Engineer: The target is the DNA-binding transcriptional repressor MarR from the Bacteroidota/Chlorobiota group.

Target sequence: MFSMKTSENIISDYFSNLEFTLKSYKKHLSSIFDKSSILITPDQWQVLDIIVNHKDIKYSEIAVISGKDIASVNRIIDLLNQKGYVSRQTDPNNRRRVILGVSNDGVKIHKRAGELINIESKKLLDGFKEKRIIKAGKDV

Starting binder: GPYEKMTMEELLQEMNDLFAELKEAIEKKDKEKIKEINEQAQKVSAEAMKRMKKGGMSPEERFLFKLLMQMGFEIGILAILSQ

Folding the sequences together gives this model.
């Protein structure tokens, strides 16, 4: 008889643990953003980053790239517009088309938050490098 | 060590149990317990890696090994973030 606990639970546990890890990372970034007076969330920064890096991007394309549903993308873009980071304009040649732009303040907040994210990424890399060095020494 | 006598299934269960303890330690902000759990996870991973290097794992054992190593990596991330 196979162990039903290992086969039955382990995939579910794996995804639960992965979700916990992702949420913990986002909470960590949110704390760092708050301490630096960056008043957008990591999810909102992700959408802003997509707009900054993709010329003429559509809402549906943002949803695909970010993995967020379209309603969430709409709410995030509304908030970014309300904060003055993202502009929305109707294409003068096609009134069904919305053109997304990033303001000077949006460019600045994108860069500031991105620099903090890069610092945290380096801390993770450095943390793993230290553990590998210590572990290699213990193998002797 | 205590892990040398465990099957791959038992090692994976140990890693999963360490993850559950880690979630509680993070909630309590117990930095010393977080560090201890990560060190234990490294020992579990080291035993699994030793077996992978020897070879002879079944397809099922290789699958369990992949899950174990991924959980160990996640514990490492959380331990670093909690410092």
């Amino acid at each position: 008889m196979f162990s039903m606990k290992t086969s039955e639970n382990i995939i579910s546990d794996y995804f639960s643990n992965l979700e916990f890890t992702l949420k913990s990372y986002k909470k960590h970034l949110s704390s760092i953003f708050d301490k630096s007076s960056i008043l957008i969330t990591p999810d909102q920064w992700q959408v802003l980053d997509i707009i900054v890096n993709h010329k003429d991007i559509k809402y549906s394309e943002i949803a695909v790239i970010s993995g967020k549903d379209i309603a969430s993308v709409n709410r995030i873009i509304d908030l970014l517009n309300q904060k003055g980071y993202v502009s929305r304009q109707t294409d003068p040649n096609n009134r069904r088309r919305v053109i997304l732009g990033v303001s000077n303040d949006g460019v600045k907040i994108h860069k500031r938050a991105g620099e903090l994210i890069n610092i945290e990424s380096k801390k993770l890399l450095d943390g793993f490098k230290e553990k590998r060095i210590i572990k290699a020494g213990k193998d002797v | 060590g205590p892990y040398e006598k465990m099957t791959m299934e038992e090692l994976l269960q140990e890693m999963n149990d360490l993850f559950a303890e880690l979630k509680e330690a993070i909630e309590k902000k117990d930095k010393e317990k977080i560090k201890e759990i990560n060190e234990q996870a490294q020992k579990v991973s080291a035993e699994a890696m030793k077996r992978m290097k020897k070879g002879g794992m079944s397809p099922e054992e290789r699958f369990l090994f992949k899950l174990l190593m991924q959980m160990g990596f996640e514990i490492g991330i959380l331990a670093i973030l909690s410092q």

Analyst: All structures and binding outcomes here are computed, not measured.

Engineer: How does the binder swap L78Q affect binding?

Analyst: Predicted binding suffers. In helix 3, L78 packs against target F20 and T21. Glutamine keeps F20 and hydrogen-bonds to T21 and S24, but those bonds apparently cannot replace leucine's hydrophobic fit. The starting design remains the reference.

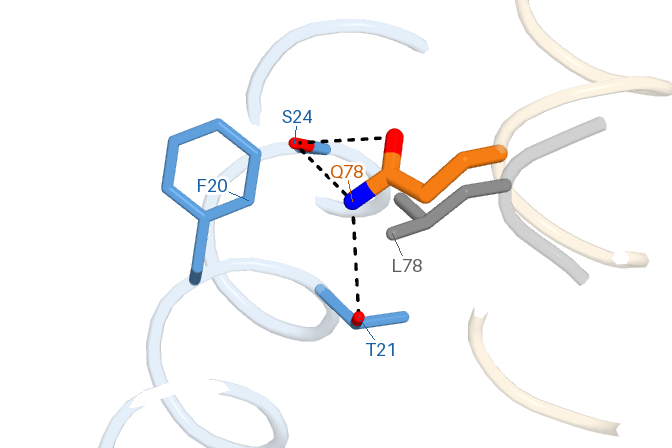
L78Q by target F20, T21 and S24, with the old side chain gray, the new one orange and target residues blue. Dashes in these pictures mark polar contacts in a single prediction; the discussion ignores those that don't recur across predictions.

Engineer: Will the target be bound less tightly after E74Q?

Analyst: No, more tightly, the predictions say. This helix 3 glutamate rests on target L18. Glutamine keeps that contact, adds T21, and hydrogen-bonds to T21 and the L18 backbone. Unlike glutamate, an amide can donate to a backbone carbonyl and buries no charge, which may explain the gain. This mutant becomes the reference.

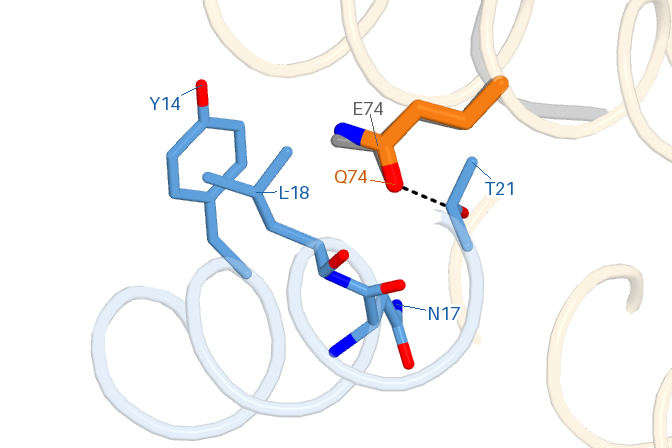
E74Q with target Y14, N17, L18 and T21.

Engineer: Does N16K strengthen, weaken or preserve binding?

Analyst: Weakens, by this estimate. In helix 1, N16 hydrogen-bonds to target D13 and N17. Lysine trades those bonds for a salt bridge with D13, which perhaps fails to repay the cost of confining a flexible, charged side chain.

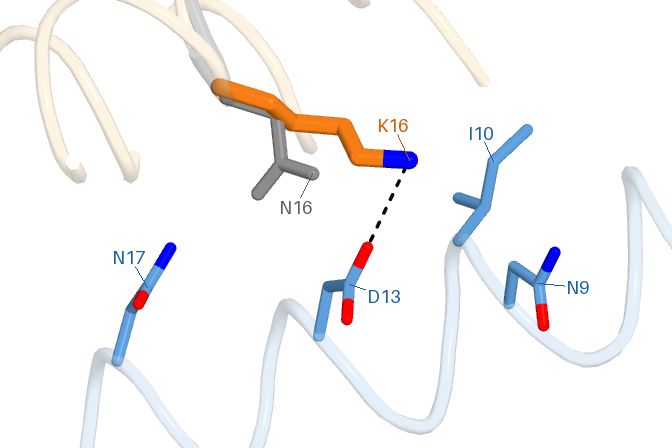
N16K with target N9, I10, D13 and N17.

Engineer: Would Q42S make a stronger or weaker binder?

Analyst: Neither; it is predicted to be comparable, so the reference stands. From helix 2, glutamine only grazes target K131 and K135, and serine grazes K131 and R132. Little seems to be at stake.

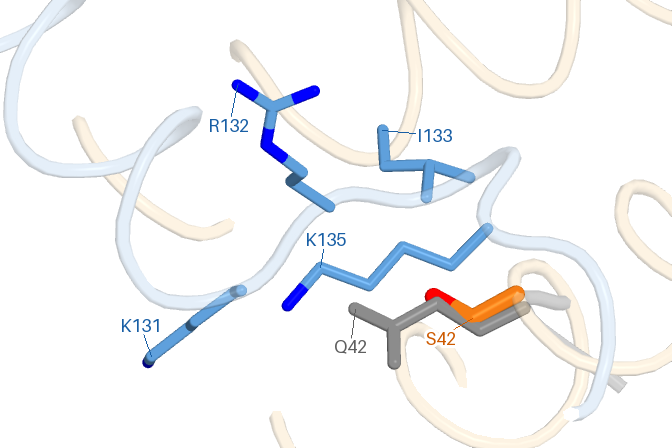
Q42S with target K131, R132, I133 and K135.

Engineer: Does binding rise after F19L with N38F?

Analyst: No, predicted binding falls. Leucine in helix 1 still meets target N17, and phenylalanine in helix 2 now leans on target K131, but binder N16 loses its hydrogen bond to N17. Neither swap can be blamed separately.

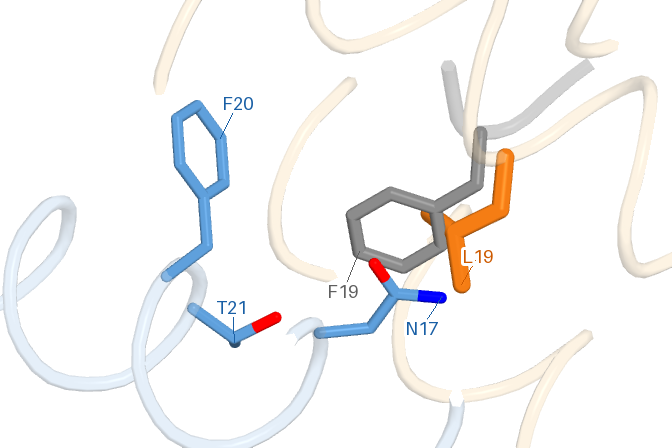
F19L with target N17, F20 and T21.

Engineer: Which binds more tightly, the reference or a mutant with F19L, F63L and M71E?

Analyst: The reference, by a wide predicted margin; the mutant has no reliable docked position. The original residues meet target N17, I11 and Y14, respectively. Shrinking both aromatics while placing a charge beside Y14 plausibly undermines that packing.

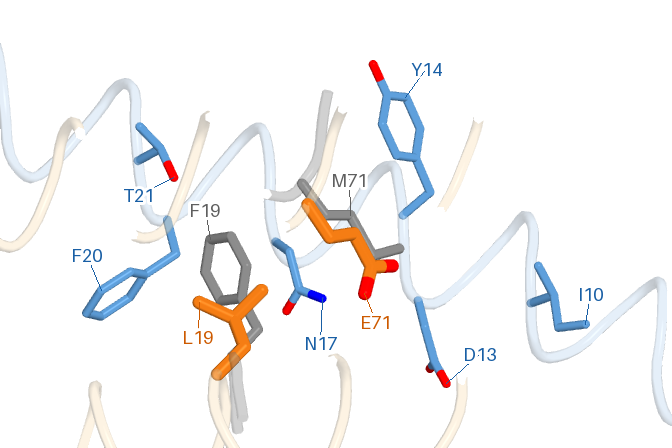
M71E and F19L with target I10, D13, Y14, N17, F20 and T21.

Engineer: What is the effect of Q70S with L81I?

Analyst: Modelled binding improves. Both sit in helix 3. Glutamine at 70 only packs against target Y14 in the reference, whereas serine also hydrogen-bonds to it. Isoleucine keeps target Y25 and H28 and exchanges L124 for S24. Either could help, and both enter the reference.

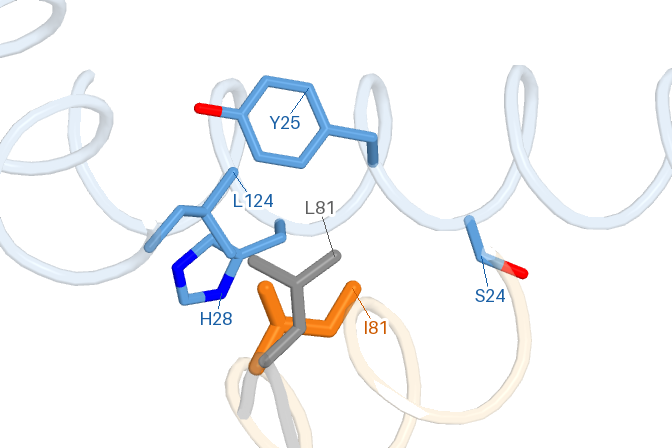
L81I with target S24, Y25, H28 and L124.

Engineer: Is the target held less tightly after E10P, I26G and I77R?

Analyst: Yes, far less tightly by prediction, and the model cannot place the binder with confidence. Binder E10 has no lasting contact and I26 only brushes target F20, but proline and glycine can destabilize helices. Arginine also brings charge where I77 meets the target's hydrophobic L124 and F128. Any of these might contribute.

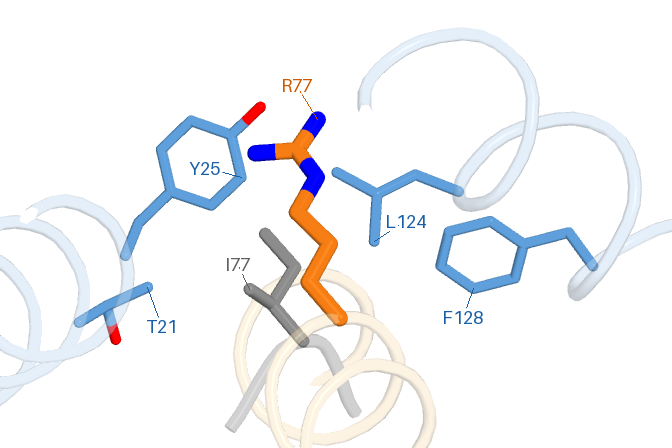
I77R with target T21, Y25, L124 and F128.

Engineer: What is your estimate for F19I, L67V and I77L together?

Analyst: They weaken predicted binding, and the binder shifts. Position 19 keeps target N17, but 67 in helix 3 moves from Y14 to I10, and 77 keeps L124 while losing F128. Binder N16 also leaves target D13. All three swaps stay hydrophobic, so shape seems to matter too.

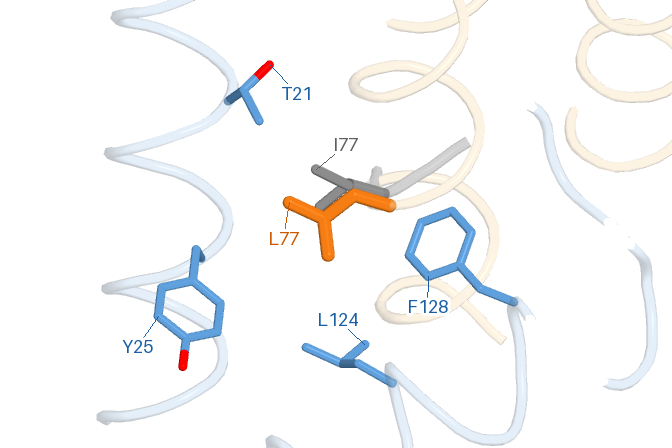
I77L with target T21, Y25, L124 and F128.

Engineer: Would Q13L with M71P give a stronger or weaker binder?

Analyst: Much weaker, as modelled. Leucine in helix 1 gains only a glancing touch on target T6. Proline gives up methionine's contact with target Y14 and may distort helix 3, while binder N16 loses its bonds to target D13 and N17.

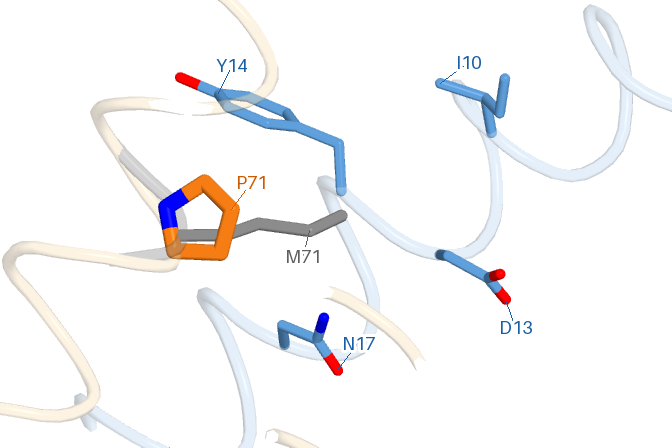
M71P with target I10, D13, Y14 and N17.

Engineer: Does binding rise with A46D?

Analyst: No, the prediction stays flat. Alanine in helix 2 makes no lasting contact, while aspartate forms a salt bridge with target K135. Competition from water may cancel the benefit. The swap is not kept.

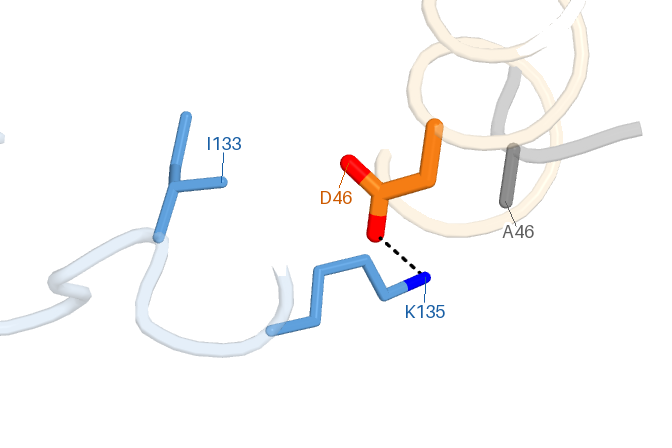
A46D with target I133 and K135.

Engineer: Which binds more tightly, the reference or a mutant with E9D, Q13N and N16M?

Analyst: They look equivalent in the predictions, so the reference stays. In helix 1, D9 gains a hydrogen bond to the target's S3 backbone and N13 skims T6. Methionine replaces N16's hydrogen bonds with packing on target I10, D13 and Y14, suggesting those bonds are replaceable.

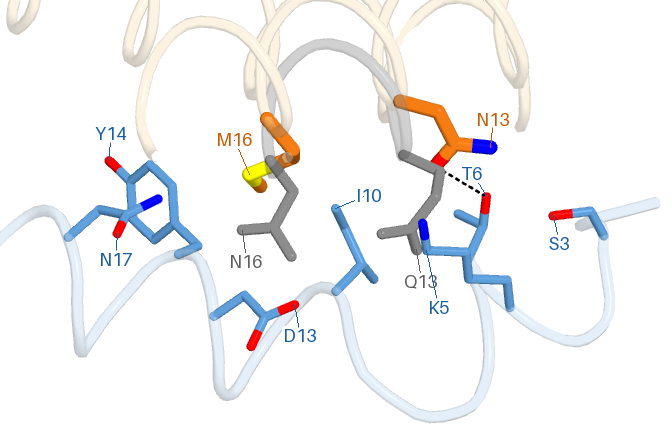
N16M and Q13N with target S3, K5, T6, I10, D13, Y14 and N17.

Engineer: How does K23R affect binding?

Analyst: Predicted binding is essentially unaltered. Both helix 1 side chains lie against target F20 and hydrogen-bond to N17. Arginine also bonds to target S16, including its backbone, without evident benefit, so lysine stays.

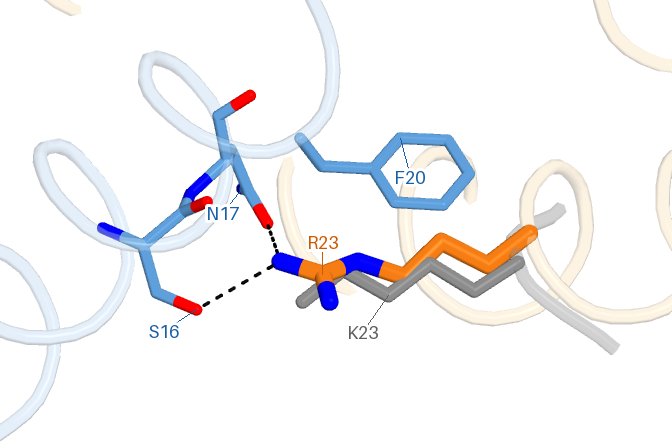
K23R with target S16, N17 and F20.

Engineer: Will M6I loosen binding?

Analyst: No, it is expected to be about equally tight. Neither side chain at this binder loop position holds a contact with the target. The reference is unchanged.

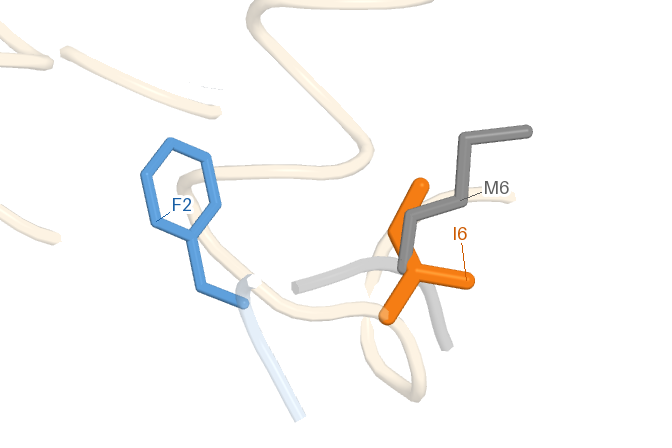
M6I with target F2.

Engineer: Do K23Q, M49A and M69Q together strengthen, weaken or preserve binding?

Analyst: They preserve it, by this estimate, and are not carried forward. Glutamine at 23 loses the bond to target N17 but keeps F20, which binder F19 now also touches. Positions 49 and 69, in helices 2 and 3, have no stable target contact before or after.

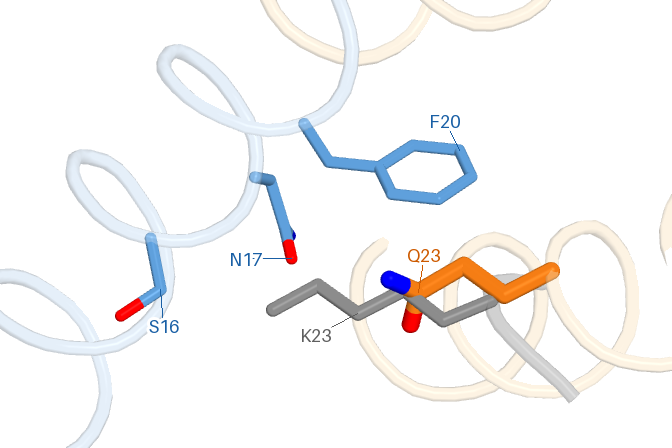
K23Q with target S16, N17 and F20.

Engineer: Would L12V, M71T and G76Y make a stronger or weaker binder?

Analyst: Stronger, according to the model, and this becomes the reference. Valine in helix 1 keeps target I10, while threonine retains only light contact with Y14 and brushes N17. In helix 3, glycine scarcely reaches target F128, but tyrosine packs against L124, G127 and F128 and hydrogen-bonds to the L124 and F128 backbones. That added surface may outweigh the hydrogen bonds lost by binder N16 and K23, though tyrosine's share is not isolated.

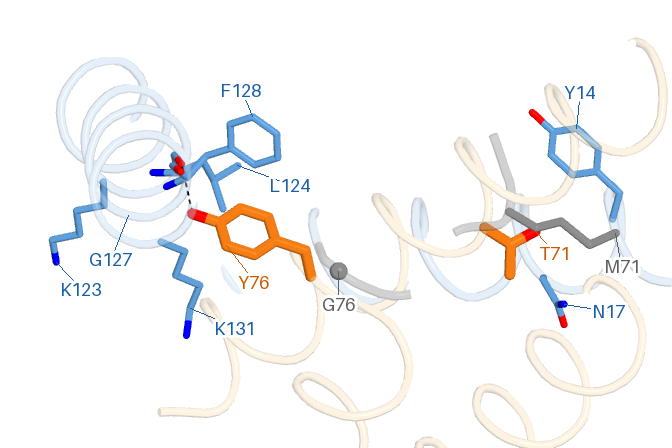
G76Y and M71T with target Y14, N17, K123, L124, G127, F128 and K131.

Engineer: Does binding rise after I80R?

Analyst: No, it is predicted to fall. Near the end of helix 3, arginine keeps isoleucine's contact with target L124 and bonds to the K123 and L124 backbones. But the binder shifts, its Y76 loses target L124, and its I81 loses target S24. The new bonds seem to come at the neighbors' expense.

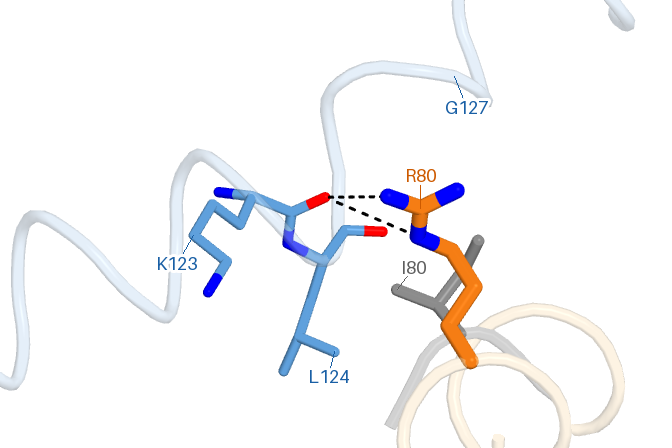
I80R with target K123, L124 and G127.

Engineer: Which design comes out best, and what does this target want?

Analyst: The best carries L12V, Q70S, M71T, E74Q, G76Y and L81I. It is predicted to bind far better than the start, with a confidently modelled interface.

Final binder: GPYEKMTMEELVQEMNDLFAELKEAIEKKDKEKIKEINEQAQKVSAEAMKRMKKGGMSPEERFLFKLLMSTGFQIYILAIISQ

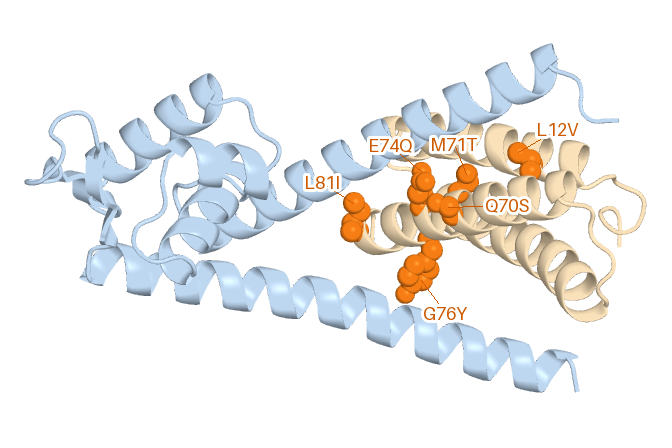
The whole final complex, with the target pale blue, the binder pale orange and side chains that differ from the start as orange spheres.

The predictions favor an interface carried mainly by binder helix 3. It presents hydrophobic F63, L64 and L67 to target I11, I10 and Y14, L78 to F20 and T21, and I77, I80 and I81 to the patch around Y25, H28 and L124. A neutral amide at 74 suits target L18 and T21. Serine at 70, bonding to target Y14, and tyrosine at 76, covering L124 to F128, are favored within their combinations. Helix 1 adds V12 against target I10 and F19 against N17 and F20, while position 23 tolerates several long polar side chains.

The predictions disfavor glutamine at 78, lysine at 16 and arginine at 80, despite their new polar contacts. Helix prolines, charge at 71 or 77 and smaller residues at 19 appear only in poorer combinations, so they are suspect but not individually tested. Extra polar bonds at the edge bring no predicted gain.